# Designing an antibody Fv against a Streptomyces DUF4303 domain-containing protein

Target sequence: MSFDWAGLEQAVQDQLTGFVRRMRAEHPDDRLYAAALHAFHAETGSVIAWPLVGVAGERAVASAAGDRFTPGELRWSPADWPWQLDPGPAEDAWAARLEEAATADGGRRWEPVHARYLRTVVPPCPWARAPAS

Starting Fv, numbered sequentially along each chain: VH: EVQLQESGPSLVKPSQTLSLTCSVTGDKFYYYYQSWIRKFPGNKLEYMGYIKYNGSTKYHPSLKSRISITRDTSKNQHYLQLSSVTTEDTATYYCANSREEYWGEGTLVTVSA VL: DIVLTQSPATLSVTPGDSVSLSCRASQSVLKLLHWYQQKSHESPRLLIKYASTLMSGIPSRFSGSGSGTDFTLSINSVETEDFGMYFCQQSFGSLFTFGGGTKLEIK

Backbone model:
Amino acid sequence: MSFDWAGLEQAVQDQLTGFVRRMRAEHPDDRLYAAALHAFHAETGSVIAWPLVGVAGERAVASAAGDRFTPGELRWSPADWPWQLDPGPAEDAWAARLEEAATADGGRRWEPVHARYLRTVVPPCPWARAPAS
Amino acid sequence: EVQLQESGPSLVKPSQTLSLTCSVTGDKFYYYYQSWIRKFPGNKLEYMGYIKYNGSTKYHPSLKSRISITRDTSKNQHYLQLSSVTTEDTATYYCANSREEYWGEGTLVTVSA
Amino acid sequence: DIVLTQSPATLSVTPGDSVSLSCRASQSVLKLLHWYQQKSHESPRLLIKYASTLMSGIPSRFSGSGSGTDFTLSINSVETEDFGMYFCQQSFGSLFTFGGGTKLEIK
């Protein structure tokens, strides 16, 4: 009956922090300034998919902007950042269990479950910086 | 988008180690896991295993004593090693990325004396 | 291992027919069931993920349904380009597995 919201929140936090640490390790000469979940997917009250994680580095985003975007257009646009983490098996299983909960009881649980899911998945946020570097 | 390409020998002798490289290119890098799949004669697919963004691996139980999947993130490559091959390892080998949305072209490896 | 059983093994049809391909899992995989097409001399192509989500660029005559253990790929009005192998694959378990495939061939 009760969905494990604390576990979902921990899974989100683990994914974000893990990917930020990975990008810092792989790109030590870049300054990471943001991380965000994005690409939320909800259709007609029947589908939940786990979002992507984007991480923004000053150099990486500037290089990706090239001549197609102004400096401000890409800075806070997670979908356009070059470093993206797809959901993996653990995240897909969370999304599948959440969708099952949201579509239970003839779909009557959709709105409250989906609304809580959206509150759990943080919007793009400039305060989600990588630890000291 | 993302493109993958397998490379390595097309002929390997029994008891040797099969080594393949997957090279990944593209304008975005979709991290999570990088996989090896093979297709046997007779159209049977086998998911051999994957390596996650944190370096951990998961292998098919029948292969776990003989398989190694590794990566070099500075080169955007990942590698398959399969030791002690037999003729039953003859297959087309594919690398794949990000929940198998992107696949390489595949490379036929024949194990023959 | 989660075993995926596809049926029928071969399906012979005339272009214009509508068909359904079955995939049954040995235990629930929730919605984490995906469908691939593989034509001769090509790499597998992902058609549908999560049981029913049609991938970008895939014709709308393809659709998927099911959850838990029973899944169906449907092709409405088969075209000549659709002939080939179809595989289901699950990503619920720690080890991913494929079904044995269904060959869709011209009658």
């Amino acid at each position: 009956m009760s969905f494990d919201w604390a576990g979902l929140e921990q899974a989100v936090q683990d994914q974000l922090t893990g990917f930020v640490r990975r990008m810092r390790a792989e790109h030590p000469d870049d300054r990471l300034y943001a991380a965000a979940l994005h690409a939320f997917h909800a259709e007609t009250g029947s589908v939940i998919a786990w979002p992507l994680v984007g991480v923004a580095g000053e150099r990486a985003v500037a290089s990706a902007a090239g001549d197609r975007f102004t400096p401000g257009e890409l800075r806070w646009s997670p979908a356009d950042w070059p470093w993206q983490l797809d959901p993996g098996p653990a995240e897909d299983a969370w999304a599948a269990r959440l969708e099952e909960a949201a579509t239970a009881d003839g779909g009557r649980r959709w709105e409250p479950v989906h609304a809580r899911y959206l509150r759990t998945v943080v919007p793009p946020c400039p305060w989600a910086r990588a630890p000291a570097s | 988008e993302v493109q993958l390409q397998e490379s390595g020998p097309s002929l390997v002798k029994p008891s040797q180690t099969l080594s393949l490289t997957c090279s990944v290119t593209g304008d975005k890098f979709y991290y999570y896991y990088q996989s090896w799949i093979r297709k046997f004669p007779g159209n049977k697919l086998e998911y051999m295993g994957y390596i996650k963004y944190n370096g951990s691996t998961k292998y098919h139980p029948s292969l776990k004593s003989r398989i190694s999947i590794t990566r070099d993130t500075s080169k955007n490559q990942h590698y398959l090693q399969l030791s002690s091959v037999t003729t039953e390892d003859t297959a087309t080998y594919y690398c794949a990325n990000s929940r198998e949305e992107y696949w390489g072209e595949g490379t036929l490896v024949t194990v023959s004396a | 291992d989660i075993v995926l059983t596809q049926s029928p093994a071969t399906l012979s049809v005339t272009p214009g027919d509508s068909v359904s391909l079955s995939c049954r899992a040995s235990q629930s995989v929730l919605k984490l069931l995906h469908w691939y097409q593989q034509k001769s001399h090509e790499s597998p192509r992902l058609l549908i993920k999560y049981a029913s989500t049609l991938m970008s660029g895939i014709p709308s005559r393809f659709s998927g349904s099911g959850s838990g253990t029973d899944f169906t790929l449907s092709i409405n009005s088969v075209e000549t380009e659709d002939f080939g192998m179809y595989f289901c694959q699950q990503s619920f378990g720690s080890l991913f597995t494929f079904g044995g495939g269904t060959k869709l061939e011209i009658k």

All structures, and the effect of every change, were computed rather than measured.

1. In silico, the affinity of the heavy F29W and Y33R mutant fell far below that of the starting design, which remained the running best. Heavy Phe29 had only grazed target Pro82, Trp83 and Gln84, while heavy Tyr33 had rested on target Pro89. The mutant could not be placed reliably. Arginine may have been a poor substitute for a ring against that loop proline, but the two changes were not separated.

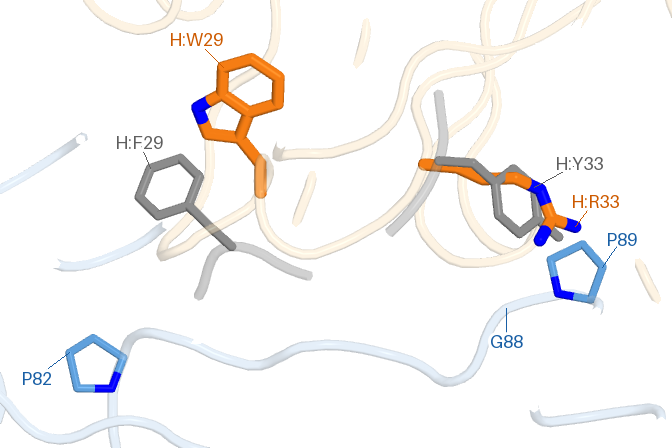
Heavy Y33R and F29W laid onto the earlier pose near target Pro82, Gly88 and Pro89, with old side chains gray, new ones orange and target residues blue. Here and below, any dashes link polar atoms that lie close in one sampled model; the text follows the consensus of the predictions, so the two can differ.

2. Benchmarked against the running best, the heavy S98Y mutant ranked higher for predicted binding and was carried forward. In CDR-H3, the serine had hydrogen-bonded to target Asp86. The tyrosine instead lay against target Gly88, Pro89 and Asp92 and hydrogen-bonded to Asp92, so its reach probably added packing while retaining a polar contact. Elsewhere, heavy Tyr31 gained a hydrogen bond to target His27 and heavy Tyr53 met target Phe19, while heavy Tyr32 lost its packing against target Leu85, Pro87 and Gly88.

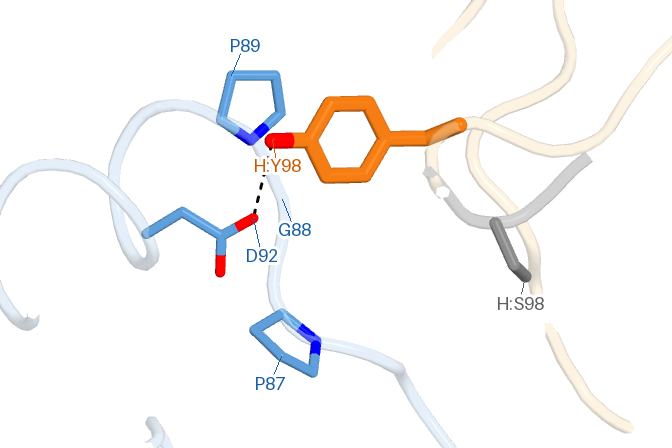
Heavy S98Y, with the old binder laid onto the new pose, near target Pro87, Gly88, Pro89 and Asp92.

3. Summed up briefly, the prediction for heavy R99K with light F96Y was much worse, and the pair was dropped. Heavy Arg99 had touched target Pro87 and formed a salt bridge with Asp92, while light Phe96 in CDR-L3 had sat against target Pro89. No dependable pose emerged. Lysine preserved the positive charge, so the added hydroxyl near the proline was a plausible, though unproven, cause.

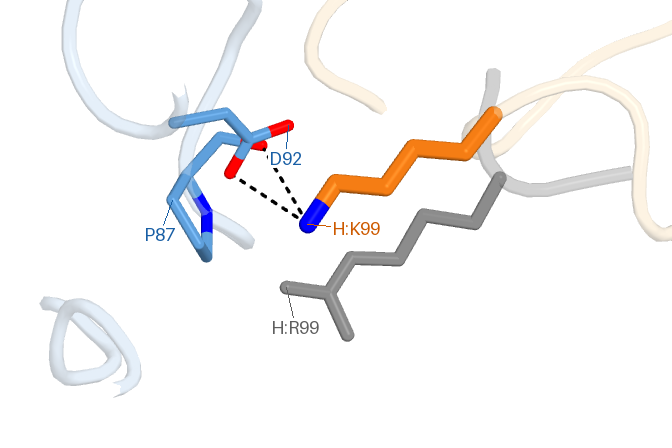
Heavy R99K beside target Pro87 and Asp92.

4. The computed binding call for heavy Y33R with light L30M and L32E was a large loss, leaving the running best unchanged. Heavy Tyr33 had covered target Gly88 and Pro89. In CDR-L1, light Leu30 had met Ala96 and Arg97 of a target helix, and light Leu32 had met its Asp92, Ala93 and Ala96. A glutamate facing alanines and an aspartate could have been repelled and poorly hydrated, although the mutant's placement was too uncertain to confirm this.

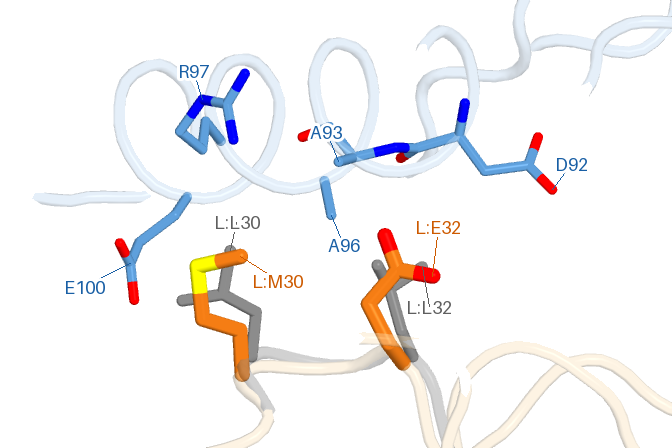
Light L32E and L30M laid onto the earlier pose near target Asp92, Ala93, Ala96, Arg97 and Glu100.

5. With heavy Y31E and light L32T, the binder was predicted to hold the target far less firmly, and neither change was kept. Heavy Tyr31 had packed against target Phe19, Met23 and Trp83, with a hydrogen bond to His27 and a backbone bond to Gln84. Light Leu32 gave way to a shorter, more polar residue, perhaps less suited to the target's helical alanines. Without a credible pose, the loss could not be assigned to either change.

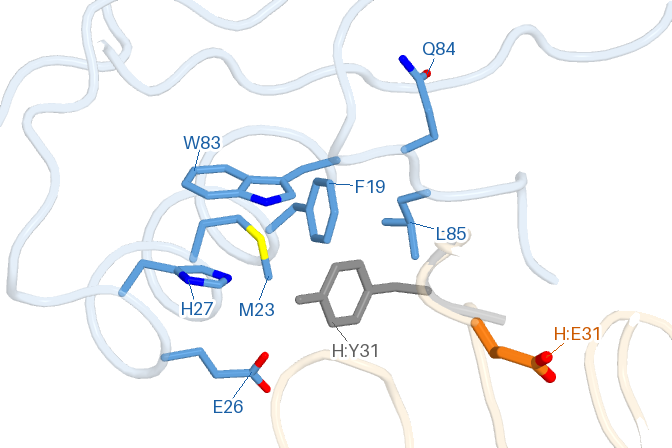
Heavy Y31E among target Phe19, Met23, His27, Trp83 and Gln84.

6. Heavy Y31D, N54D and R99K made predicted binding stronger, and all three entered the running best. Heavy Asp31 gave up the tyrosine's contacts and merely brushed target Arg22. Heavy position 54 had no steady contact before or after, and heavy Lys99 kept the salt bridge to target Asp92 but no longer packed against Pro87. These contacts did not explain the gain. The result did suggest that the light-chain changes had contributed to the losses in mutants 3 and 5.

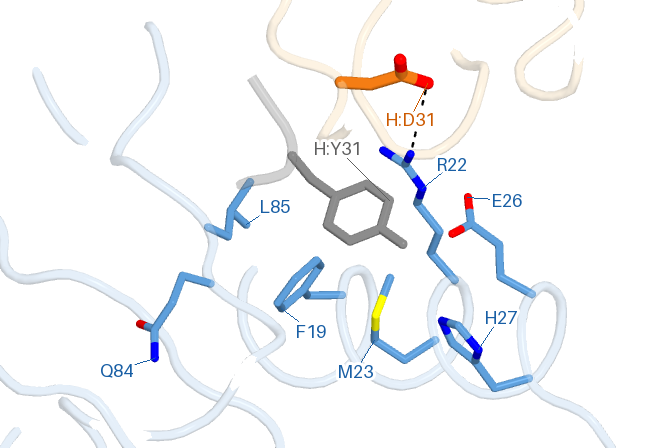
Heavy Y31D near target Phe19, Arg22, Met23, His27 and Gln84.

7. In silico, the affinity of the mutant carrying heavy Y30E, heavy Y50L and light F96T declined steeply, so the running best stood. Heavy Tyr30 had leaned on target Phe19, while heavy Tyr50 and light Phe96 had both touched target Pro89. The model found no convincing arrangement afterward. Removing aromatic rings from two nonpolar patches at once probably cost too much packing.

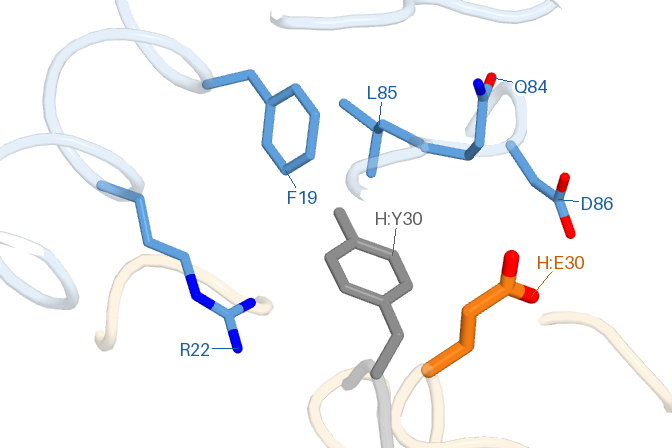
Heavy Y30E laid onto the earlier pose near target Phe19, Arg22, Gln84, Leu85 and Asp86.

8. Benchmarked against the running best, the heavy Y33I, Y53N and Y98H mutant ranked much lower for predicted binding and was set aside. Heavy Tyr53 in CDR-H2 had contacted target Gly18, Phe19, Arg22 and Leu85, with a backbone hydrogen bond to Arg22. Heavy Tyr33 and Tyr98 had both covered target Gly88 and Pro89, and the latter tyrosine had bonded to target Asp92. The new contacts were unresolved, but smaller side chains may have left these surfaces poorly covered.

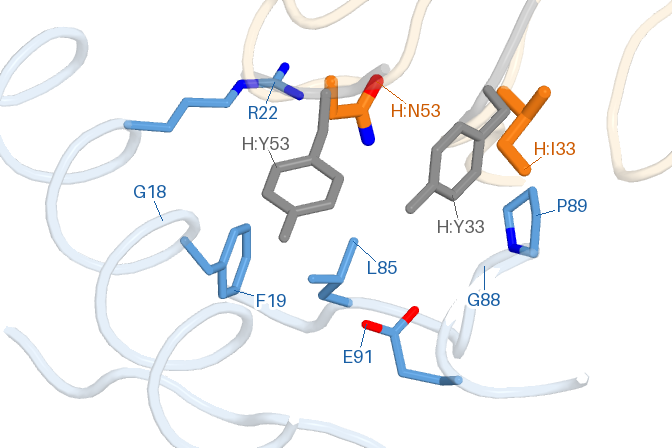
Heavy Y53N and Y33I laid onto the earlier pose near target Gly18, Phe19, Arg22, Leu85, Gly88 and Pro89.

9. In a word, the prediction for heavy Y30I, D31R and Y32S was better, and this CDR-H1 mutant became the running best. Heavy Ile30 kept the contact with target Phe19, added Met23 and formed a backbone-to-backbone hydrogen bond with Gln84. Heavy Arg31 traded a glancing contact for a salt bridge to target Asp86. Where heavy Tyr32 had only skimmed that aspartate, the serine hydrogen-bonded to it and to the target backbone from Asp86 to Gly88. Heavy Tyr53 lost its packing against target Arg22. Smaller side chains and a complementary charge plausibly let the two loops fit more closely, though no single change could be credited.

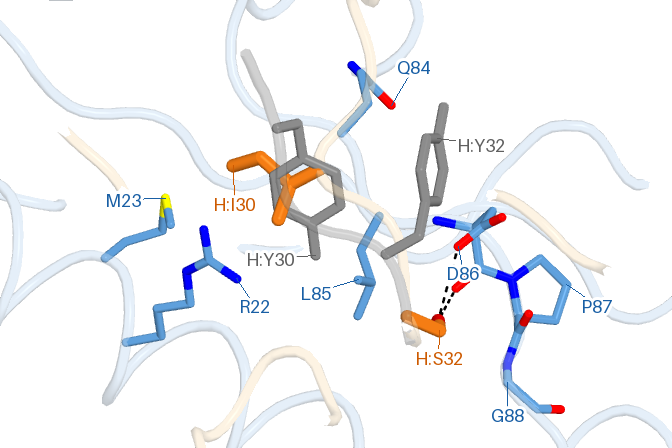
Heavy Y30I and Y32S near target Met23, Gln84, Asp86, Pro87 and Gly88.

10. The computed binding call for heavy Y53W with light L32P and Y50W was a severe loss, and the mutant was discarded. Heavy Tyr53 had fitted against target Gly18, Phe19 and Leu85, and light Tyr50 in CDR-L2 had touched and hydrogen-bonded to target Asp92. No trustworthy pose resulted. The tryptophans may have been too bulky, or proline may have distorted CDR-L1 where light Leu32 had met the target helix.

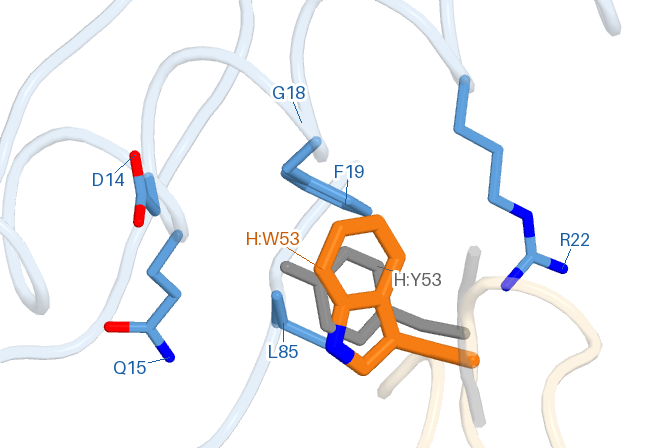
Heavy Y53W beside target Asp14, Gln15, Gly18, Phe19, Arg22 and Leu85.

11. With heavy Y50G and light L32H, the modelled binder held the target much less firmly, and the running best was retained. Heavy Tyr50 had by then made only marginal contact with target Pro89, whereas light Leu32 had still nestled against target Asp92, Ala93 and Ala96. The mutant's position was uncertain. Histidine may have suited the alanines poorly, and glycine could have removed support from CDR-H2.

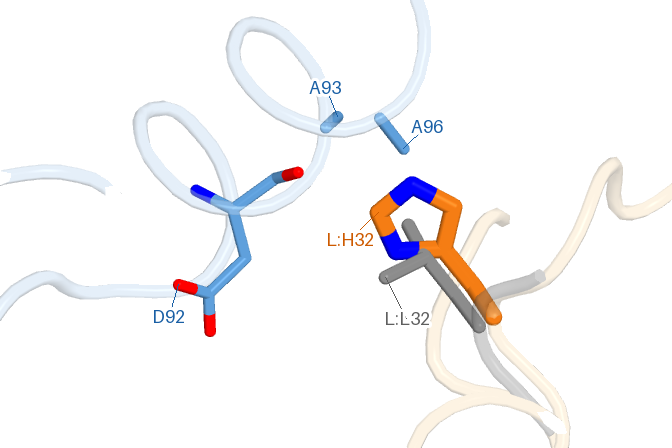
Light L32H laid onto the earlier pose near target Asp92, Ala93 and Ala96.

12. Heavy F29H and Y98H with light Y50K made predicted binding about the same, and were not carried forward. Heavy Phe29 had packed against target Leu52 and Gln84, and heavy Tyr98 against target Asp86; the histidines only grazed Gln84 and Asp86, respectively. Light Lys50 lost the tyrosine's hydrogen bond to target Asp92 and brushed Ile48, Ala49 and Glu99. Light Lys31 lost its salt bridge to target Glu99, while heavy Tyr53 regained packing against target Arg22. The thinner contacts did not explain the even result, which suggested that these three rings were not essential here.

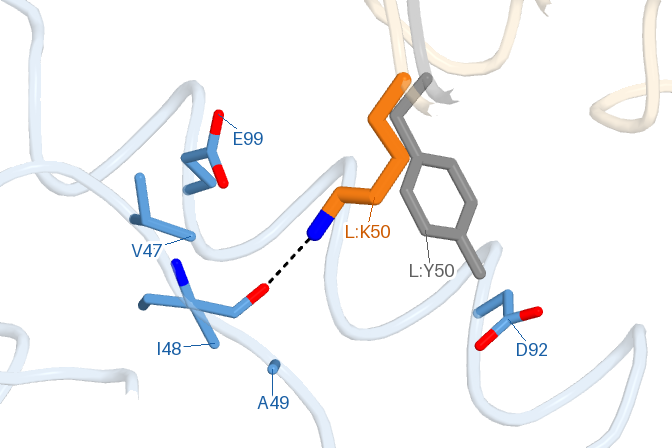
Light Y50K near target Val47, Ile48, Ala49, Asp92 and Glu99.

13. In silico, the affinity of the mutant combining heavy Y50D, heavy Y98I and light F96T dropped far below that of the running best, which stayed in place. Heavy Tyr98 had rested on target Asp86, and light Phe96 on target Pro89, with heavy Tyr50 at the proline's edge. The complex could not be modelled with confidence. As in mutant 7, losing both of those rings beside the proline was a possible cause.

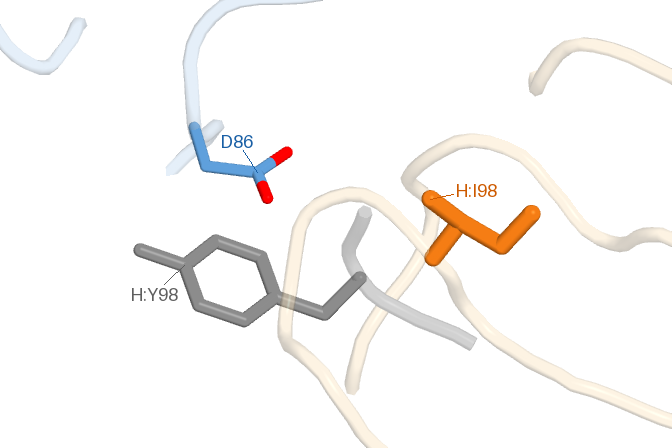
Heavy Y98I laid onto the earlier pose beside target Asp86.

14. Benchmarked against the running best, the heavy Y33H and light K31R mutant ranked far lower for predicted binding and was not kept. Heavy Tyr33 had lain over target Gly88 and Pro89, and light Lys31 had formed a salt bridge with target Glu99. No reliable pose was available. Because arginine preserved the charge, and mutant 12 had tolerated losing that bridge, the smaller, more polar ring at heavy position 33 seemed the likelier cause.

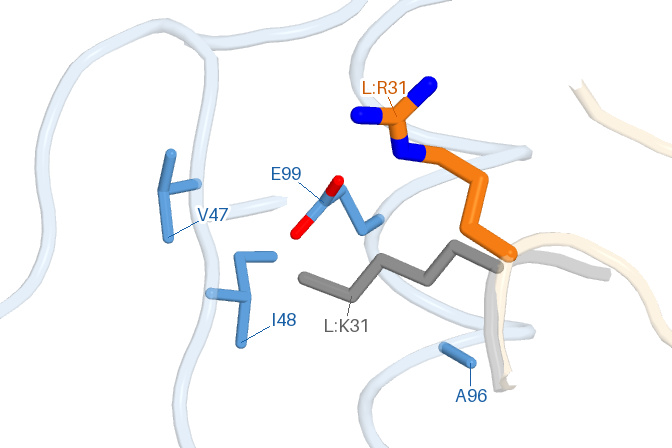
Light K31R laid onto the earlier pose near target Val47, Ile48, Ala96 and Glu99.

15. In a word, the prediction for heavy K28P with light G93N was better, and both were kept. Heavy Lys28 had scarcely reached target Pro82, and the proline made no steady contact; nor did light position 93, before or after. Heavy Tyr53 gained a hydrogen bond to the backbone of target Gln15, while heavy Thr73 lost packing against target Glu26. Adding proline and removing glycine can both restrict a loop, so the benefit may have been indirect.

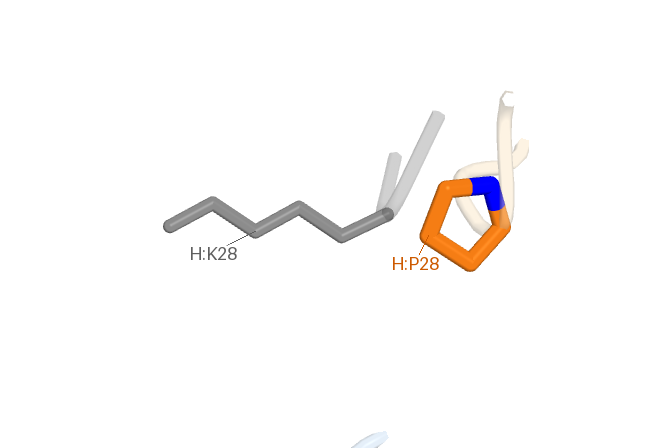
Heavy K28P, with no target residue close enough to be drawn.

Mutant 15 was the best design overall, with a confidently modelled interface and far better predicted binding than the start. It carried heavy K28P, Y30I, Y31R, Y32S, N54D, S98Y and R99K, plus light G93N.

Final sequence: VH: EVQLQESGPSLVKPSQTLSLTCSVTGDPFIRSYQSWIRKFPGNKLEYMGYIKYDGSTKYHPSLKSRISITRDTSKNQHYLQLSSVTTEDTATYYCANYKEEYWGEGTLVTVSA VL: DIVLTQSPATLSVTPGDSVSLSCRASQSVLKLLHWYQQKSHESPRLLIKYASTLMSGIPSRFSGSGSGTDFTLSINSVETEDFGMYFCQQSFNSLFTFGGGTKLEIK

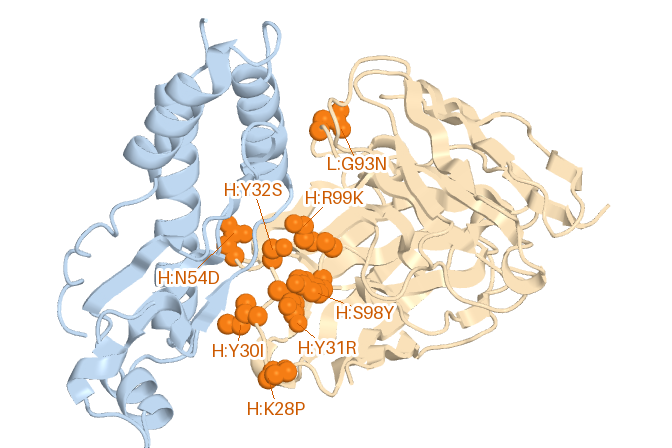
The final complex, with the target pale blue, the binder pale orange and side chains that differ from the start as orange spheres.

Overall, the predictions favored aromatic rings around target Pro89, supplied by heavy Tyr33, heavy Tyr50 and light Phe96. They also favored nonpolar packing on two target helices: light Leu30 and Leu32 around target Ala96, and heavy Ile30 and Tyr53 around target Phe19. The acidic residues suited hydrogen-bond donors and positive charges, with small heavy Ser32 at target Asp86 and lysine or arginine at heavy position 99 facing target Asp92. Tyrosine at heavy position 98 was the only change shown to help alone, though histidine was later tolerated there in combination.

The predictions argued against replacing heavy Tyr33, Tyr50 or Tyr53, or light Leu32 or Phe96, even with another ring. Every mutant that did so fared far worse, although each carried other changes too. They left more room for reshaping CDR-H1, at heavy positions 28 and 30 to 32.